The target is a probable oligoribonuclease.

Target sequence: MSTLYHTCDKIEQRIIWIDCEMTGLDVEKQTLCEIALIVTDSELNTIATGPDIVIHQPKEVLDNMEEWPRNTFHENGLMEKIIASKYSMADAENEVIDFLKLHALPGKSPIAGNSIYMDRLFIKKYMPKLDKFAHYRCIDVSTIKGLVQRWYPDYKHPKKQCTHRAFDDIMESIAELKNYRESIFVKSTASSF

Starting minibinder: LSLYESGPMTKEEERLARKHAKVSQQLFNALYNYGPDSPESKRLMAETREIHKAVKFEFKKRQ

Here is the predicted structure of the unmutated complex.
Amino acid sequence: MSTLYHTCDKIEQRIIWIDCEMTGLDVEKQTLCEIALIVTDSELNTIATGPDIVIHQPKEVLDNMEEWPRNTFHENGLMEKIIASKYSMADAENEVIDFLKLHALPGKSPIAGNSIYMDRLFIKKYMPKLDKFAHYRCIDVSTIKGLVQRWYPDYKHPKKQCTHRAFDDIMESIAELKNYRESIFVKSTASSF
Amino acid sequence: LSLYESGPMTKEEERLARKHAKVSQQLFNALYNYGPDSPESKRLMAETREIHKAVKFEFKKRQ
Repeated sequence: MSTLYHTCDKIEQRIIWIDCEMTGLDVEKQTLCEIALIVTDSELNTIATGPDIVIHQPKEVLDNMEEWPRNTFHENGLMEKIIASKYSMADAENEVIDFLKLHALPGKSPIAGNSIYMDRLFIKKYMPKLDKFAHYRCIDVSTIKGLVQRWYPDYKHPKKQCTHRAFDDIMESIAELKNYRESIFVKSTASSF
Repeated sequence: LSLYESGPMTKEEERLARKHAKVSQQLFNALYNYGPDSPESKRLMAETREIHKAVKFEFKKRQ
């Protein structure tokens, strides 16, 4: 029964949800420390849960972080995992590409998330194969949030857990976009004819 | 780059993709309900890694 609803899933319309943790926001000085992915269909149903990979960085890189992101990584336990990780940047990119080959067509799927343009800058610099695999356009949930805040000032946004761990952030971004779709977007009336 | 030009998946790759999606659905629910540190989430993550190894093997056979 449920499989009949998935027969309308079009692989070329699937969406690559990504969250990255970075050592900071300046792509010229900073680097990637974690990447996680979820692929959904166009209706935001989960197709596949990808890897969550913590990427090793040397101590001097971590010591040069600004205080706020460094403290955040200590508080959420990510700092220890970065130091202990055996994954290089290239290893992480290869794992991500192998996952995406199963569930998306090259060049067709946009990257999605909150403030995803920042993640895309780091992906373009550090994971160029991933950047080329994704469609050049993004679905940035923070753009919609910005419009909702301006046009619907009484709208109740769901509280974020502030865990700063990649899977949790992705799931919250998907849920946020679902909330906007159900609460604000005009529903389709395809049967009106 | 070769991924963009490989053509359609083989039958075995399609089988592995379906298996991976099924386990991934279970993993998504476990992460959502119990978090990443739960025994069920950890078991399902390990299962996805095993499927991923099989996928890497199948992809290398075509190269």

Every verdict on binding here comes from scoring a predicted interface, so structures and outcomes alike are computed rather than measured.

The first candidate makes the substitution A17->L in the binder's first helix, where alanine rests against the target's L102. It scores below the parent sequence, meaning the best design so far, and is set aside. The variant has no reliable predicted placement on the target. Leucine may simply be too bulky for the space beside L102 in this binding orientation.

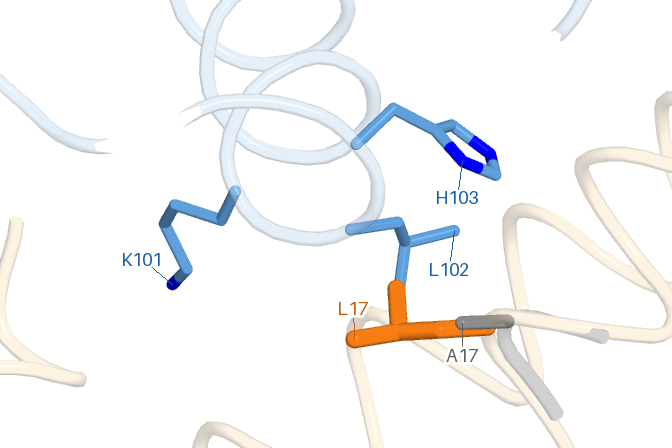
A17->L overlaid on the parent's pose near target K101, L102 and H103, with the old side chain gray, the new one orange and target residues blue. In every panel, a dashed line is a polar contact in that particular model; some don't hold up in repeat predictions, and the text doesn't count them.

Next come F28->S and Y32->L, both in the first helix. Binder F28 lies against target I38, T46 and M171, while Y32 only grazes M171. The pair scores about level with the parent sequence and is not kept. S28 hydrogen-bonds to target T46, and L32 settles against M171, which binder L31 no longer touches. The new contacts may offset the loss of the ring, suggesting that position 28 need not be aromatic.

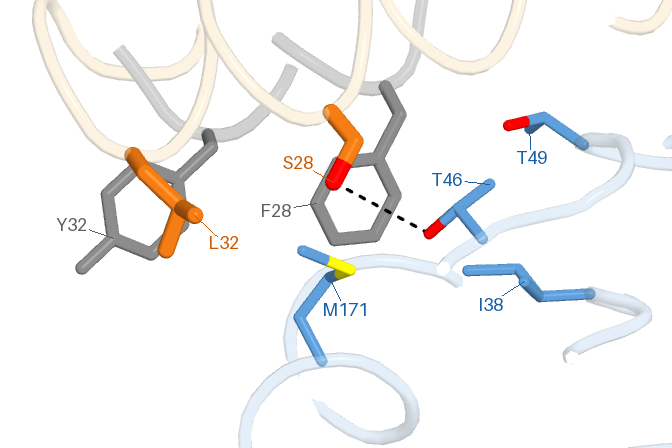
F28->S and Y32->L beside target I38, T46, T49 and M171.

In the binder's second helix, F59->Y adds a hydroxyl to a ring that leans on target K101. This substitution is expected to reduce affinity, so phenylalanine stays. No dependable model of the complex emerges to explain why, though a hydroxyl can be costly if it is shielded from water without finding a hydrogen-bond partner.

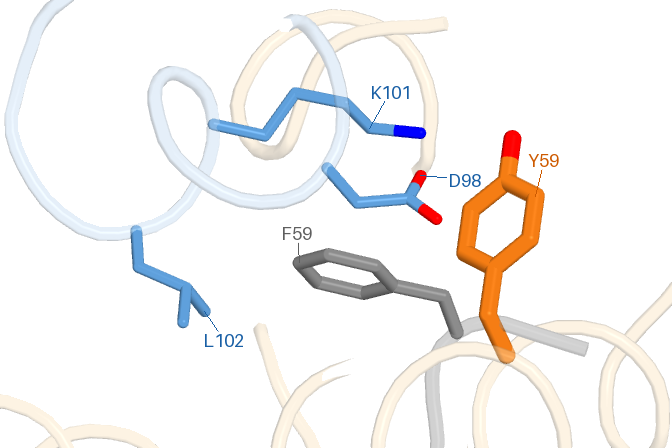
F59->Y with target D98, K101 and L102.

H20->M and S24->Y change neighboring turns of the first helix. Binder H20 touches target F99, L102 and H103, hydrogen-bonding to the last. Binder S24 sits against target A48 and T49 and shares hydrogen bonds with T49. The candidate comes out behind in the prediction and is dropped. Its placement is uncertain, but methionine cannot reproduce histidine's hydrogen bonding, and tyrosine probably crowds a site that fits serine. Either could be responsible.

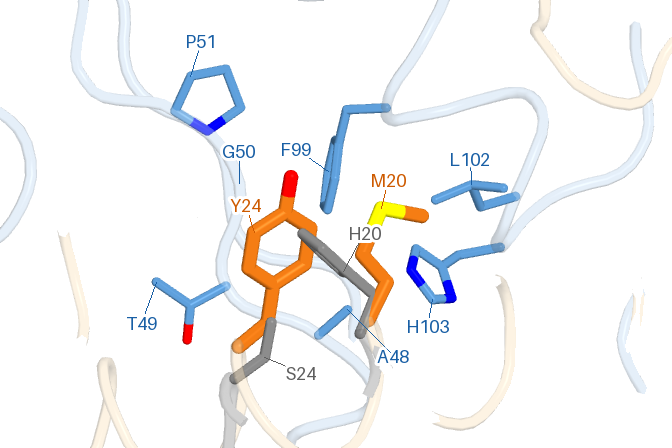
H20->M and S24->Y overlaid on the parent's pose, near target A48, T49, F99, L102 and H103.

K56->Y replaces a second-helix lysine that forms a salt bridge with target E95 and contacts D98. The result is expected to be a weaker binder, and lysine is retained. The prediction leaves the new contacts unresolved. A reasonable inference is that this acidic stretch of target helix suits a flexible, positive side chain better than a neutral ring.

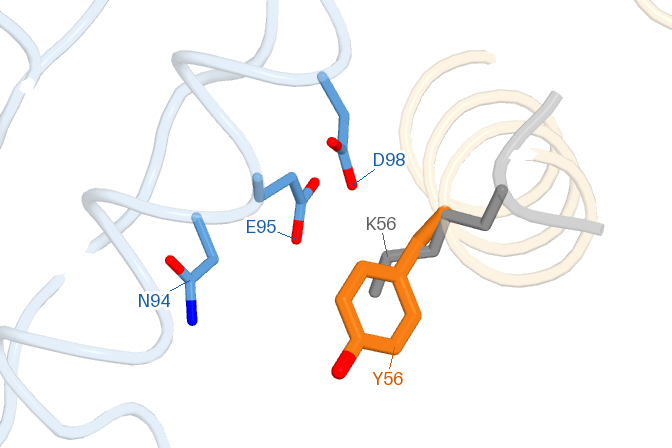
K56->Y alongside target N94, E95 and D98.

Back in the first helix, L31->V shortens a side chain that meets target F167 and M171. It scores below the parent sequence, which keeps its leucine. There is no trustworthy bound structure to inspect, but valine may fall short of this hydrophobic patch. Because it branches close to the backbone, valine is also generally less comfortable in a helix.

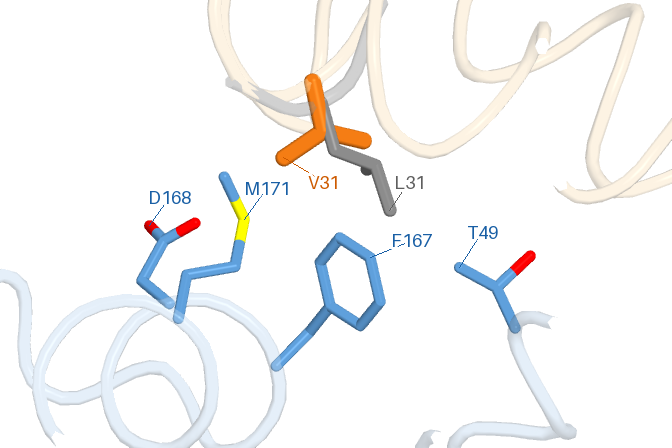
L31->V near target T49, F167, D168 and M171.

Another candidate combines S24->T with Q25->R. These adjacent first-helix residues hydrogen-bond to the target's backbone, serine at T49 and glutamine at T46 and I47. Together the substitutions are expected to reduce affinity, and neither is adopted. The binder cannot be placed with any certainty. Backbone hydrogen bonds demand precise geometry, which threonine's extra methyl or arginine's longer reach could upset.

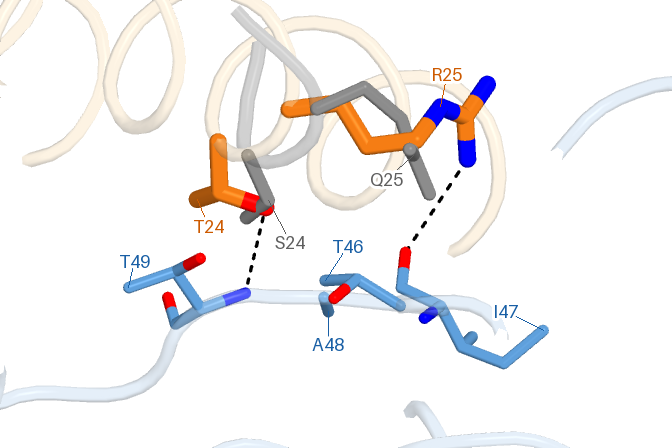
S24->T and Q25->R along target T46, I47, A48 and T49.

H20->R changes only the binder histidine that nestles among target F99, L102 and H103. It comes out behind in the prediction, so histidine remains. With no clear bound arrangement, the reason is conjecture: a compact ring that offers both surface contact and a hydrogen bond may suit this partly hydrophobic site better than a long, charged chain.

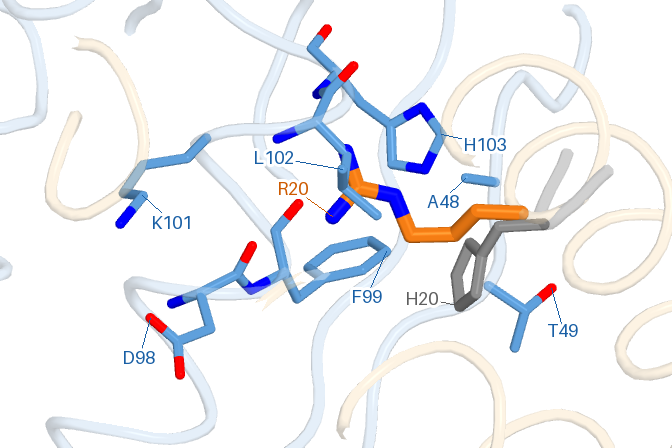
H20->R overlaid on the parent's pose, with target residues including F99, L102 and H103.

F28->L and M45->Y place one substitution in each helix. Binder F28 contacts target I38, T46 and M171, whereas M45 has no consistent partner. This candidate scores above the parent sequence and takes its place.

L28 keeps the contacts with target T46 and M171 and adds T49. Y45 reaches target F167 and hydrogen-bonds to the backbone of D52. Nearby, binder R49 gains a salt bridge with target E95 and a hydrogen bond to Y87. Tyrosine plausibly helps by bringing an idle position into the interface while leucine preserves hydrophobic cover, but their contributions cannot be separated.

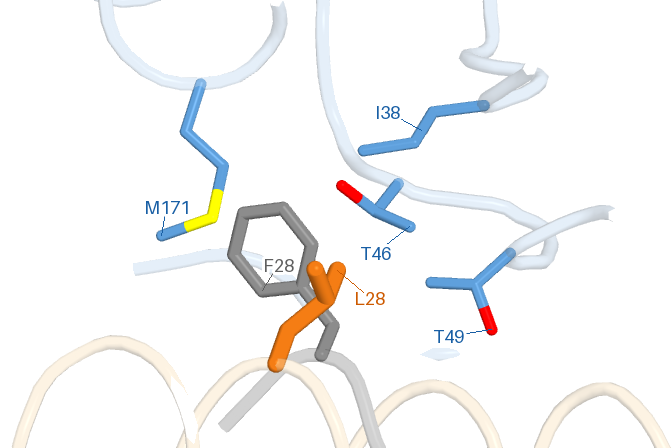
F28->L among target I38, T46, T49 and M171.

On this background, A21->R alters a first-helix alanine that just brushes target I47, and P36->Y alters a proline in the loop between the helices that skims target R165 and D168. The pair is expected to enhance affinity greatly, and both are carried forward.

Y36 lies against target R165, F167 and D168 and hydrogen-bonds to the backbone of F167. R21 contacts target I47, although it brings a positive charge close to the target's R14. The whole binder also shifts: its S2 meets target K101 and P106, and its L3 forms a backbone hydrogen bond with K101, while its A17 leaves L102 and its Y4 leaves P106 and F133. The tyrosine looks like a new anchor, but the gain belongs to the pair.

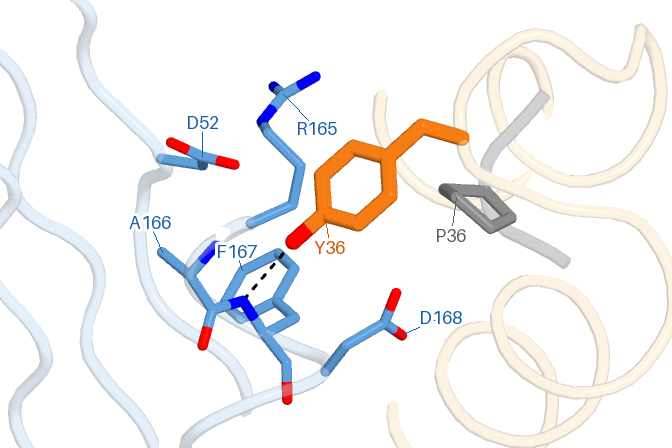
P36->Y with target D52, R165, A166, F167 and D168.

Y36->K exchanges that loop tyrosine, with its contacts to target R165, F167 and D168, for lysine. The candidate scores far below the parent sequence and is discarded. K36 finds no lasting partner, even with the acidic D168 in this patch. The binder shifts, and its S2 and L3 lose the contacts just described. As a single substitution, this is good evidence that tyrosine matters here, probably by steadying the orientation of the entire binder.

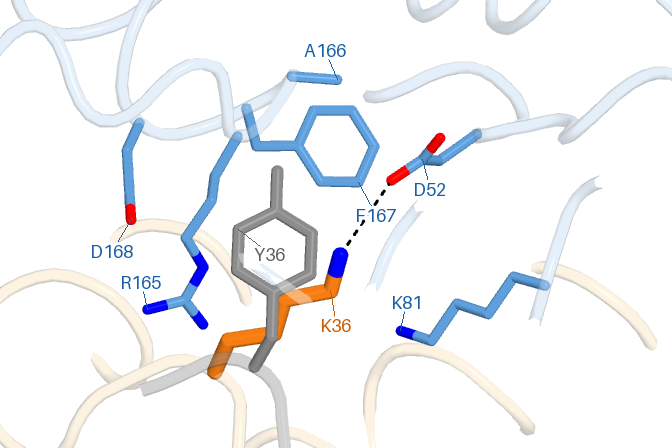
Y36->K with target residues including R165, F167 and D168.

R21->E reverses the charge of the binder residue touching target I47 near R14. It comes with H52->S, which shrinks a second-helix residue resting on target D98, F99 and L102. This is expected to be a much weaker binder, and the parent sequence stands. E21 still touches I47, but S52 makes no stable contact, and the binder moves, loosening its N-terminal hold on target K101. Removing a like-charge pairing sounds helpful, yet any benefit appears to be outweighed by the other changes.

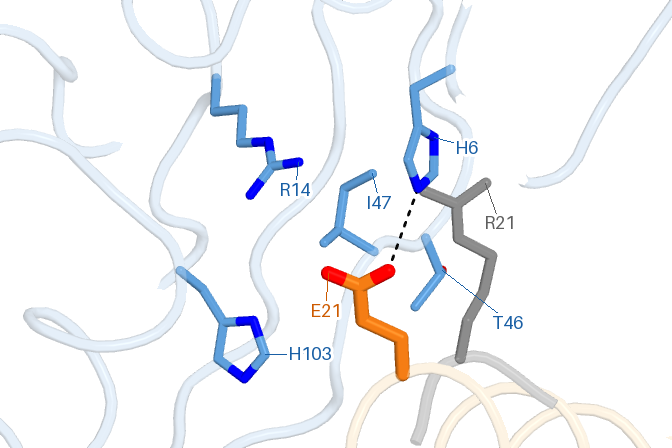
R21->E with target H6, R14, T46, I47 and H103.

P8->V falls in the binder's N-terminal loop, at a position with no persistent target contact. It comes out behind in the prediction, so proline stays. Valine does not engage the target either, but binder E5 loses its contact with target L105. Proline restricts backbone motion and may help indirectly by holding this loop in shape.

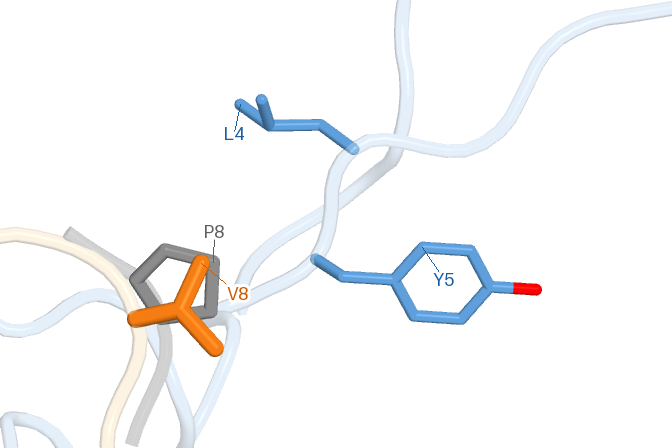
P8->V shown with the target's L4 and Y5.

H52->S is now paired with A17->M. In the parent sequence, H52 rests on target D98, F99 and L102, while A17 has lost regular contact with the target. The predicted outcome is essentially unchanged, and neither substitution is kept. M17 reaches target H103, so the shifted orientation seems to allow a longer side chain here, and S52 only brushes F99 and L102. This hints that R21->E drove the large drop when it accompanied H52->S, although methionine could be compensating for the missing histidine.

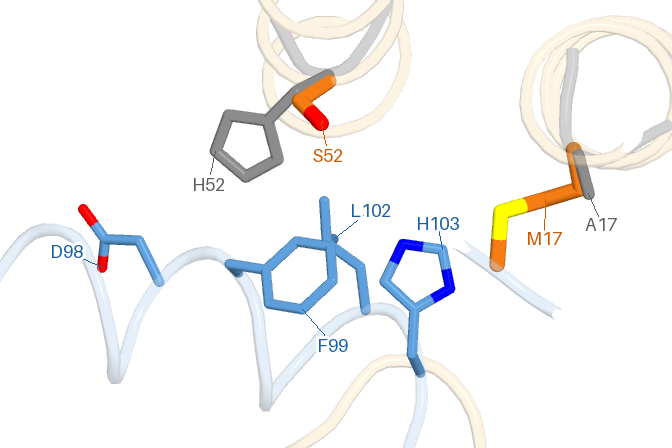
A17->M and H52->S near target D98, F99, L102 and H103.

V55->L adds one carbon to a second-helix side chain that touches target L102. The candidate is expected to be a stronger binder and becomes the parent sequence. L55 keeps the same partner, and binder F59 now meets L102 as binder H52 lets go of it. The binder's H20 and Q25 also gain contacts with target F99 and T46, respectively. Leucine's extra reach and its preference for helices probably improve the fit.

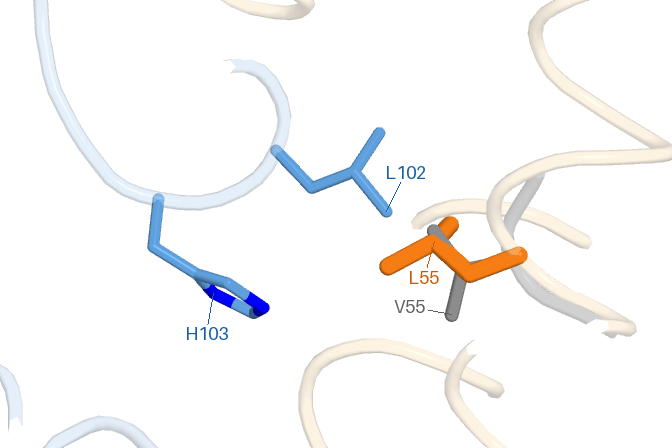
V55->L beside target L102 and H103.

L1->W and T48->Y put large aromatic residues at the binder's N-terminus and in its second helix. The original residues make only glancing contact, L1 with target K101 and T48 with target T49. The candidate comes out far behind in the prediction and is not taken forward. No convincing complex is modelled. Tyrosine may crowd the target strand around T49, but the tryptophan could also be to blame.

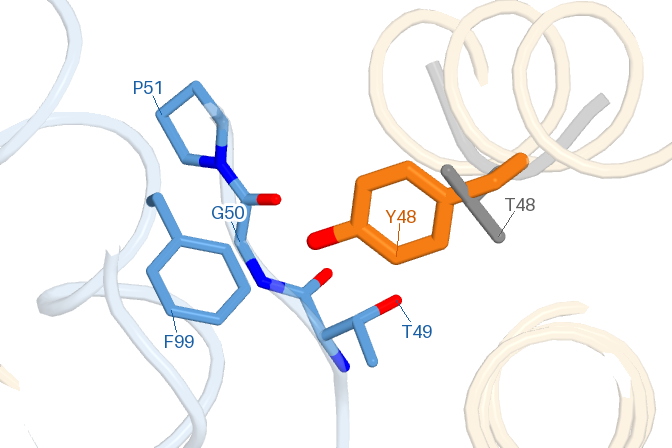
T48->Y overlaid on the parent's pose near target T49, G50, P51 and F99.

The best design overall carries A21->R, F28->L, P36->Y, M45->Y and V55->L. It scores far above the starting minibinder, and its interface is predicted with confidence.

Final sequence: LSLYESGPMTKEEERLARKHRKVSQQLLNALYNYGYDSPESKRLYAETREIHKALKFEFKKRQ

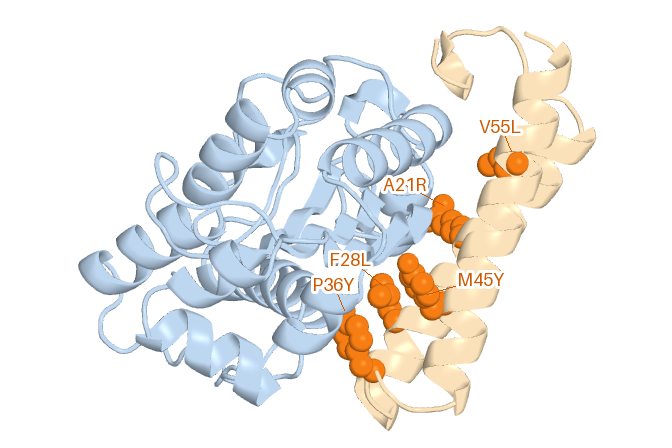
The final complex, with the target pale blue, the binder pale orange and side chains that differ from the start as orange spheres.

Against this target, the predictions favor a binder that spans three neighboring surfaces. Around target F167 and M171, they favor tyrosines at binder positions 36 and 45, each combining ring contact with a hydrogen bond to the target's backbone. The evidence is most direct for Y36. Leucines at 28 and 31 complete the hydrophobic cover.

Along target T46 to T49, the preferred binder residues are a small serine at 24 and a glutamine at 25, both bonding to the backbone, with arginine at 21 lying against target I47. Histidine at 20 links this strand to the target helix bearing D98, F99 and L102. There, the predictions favor hydrophobic L55 and F59 on the binder, with a positive K56 facing the acidic side chains. The binder's N-terminal loop adds contacts around target K101 and P106, perhaps braced by its own P8.

The substitutions to avoid, by these predictions, include lysine at binder position 36, valine at 8 or 31, arginine at 20, and tyrosine at 56 or 59. Leucine at 17 is disfavored in the starting design. Extra bulk at 24, arginine at 25, glutamate at 21 and large aromatics at 1 and 48 also warrant caution, though each appears only alongside another substitution.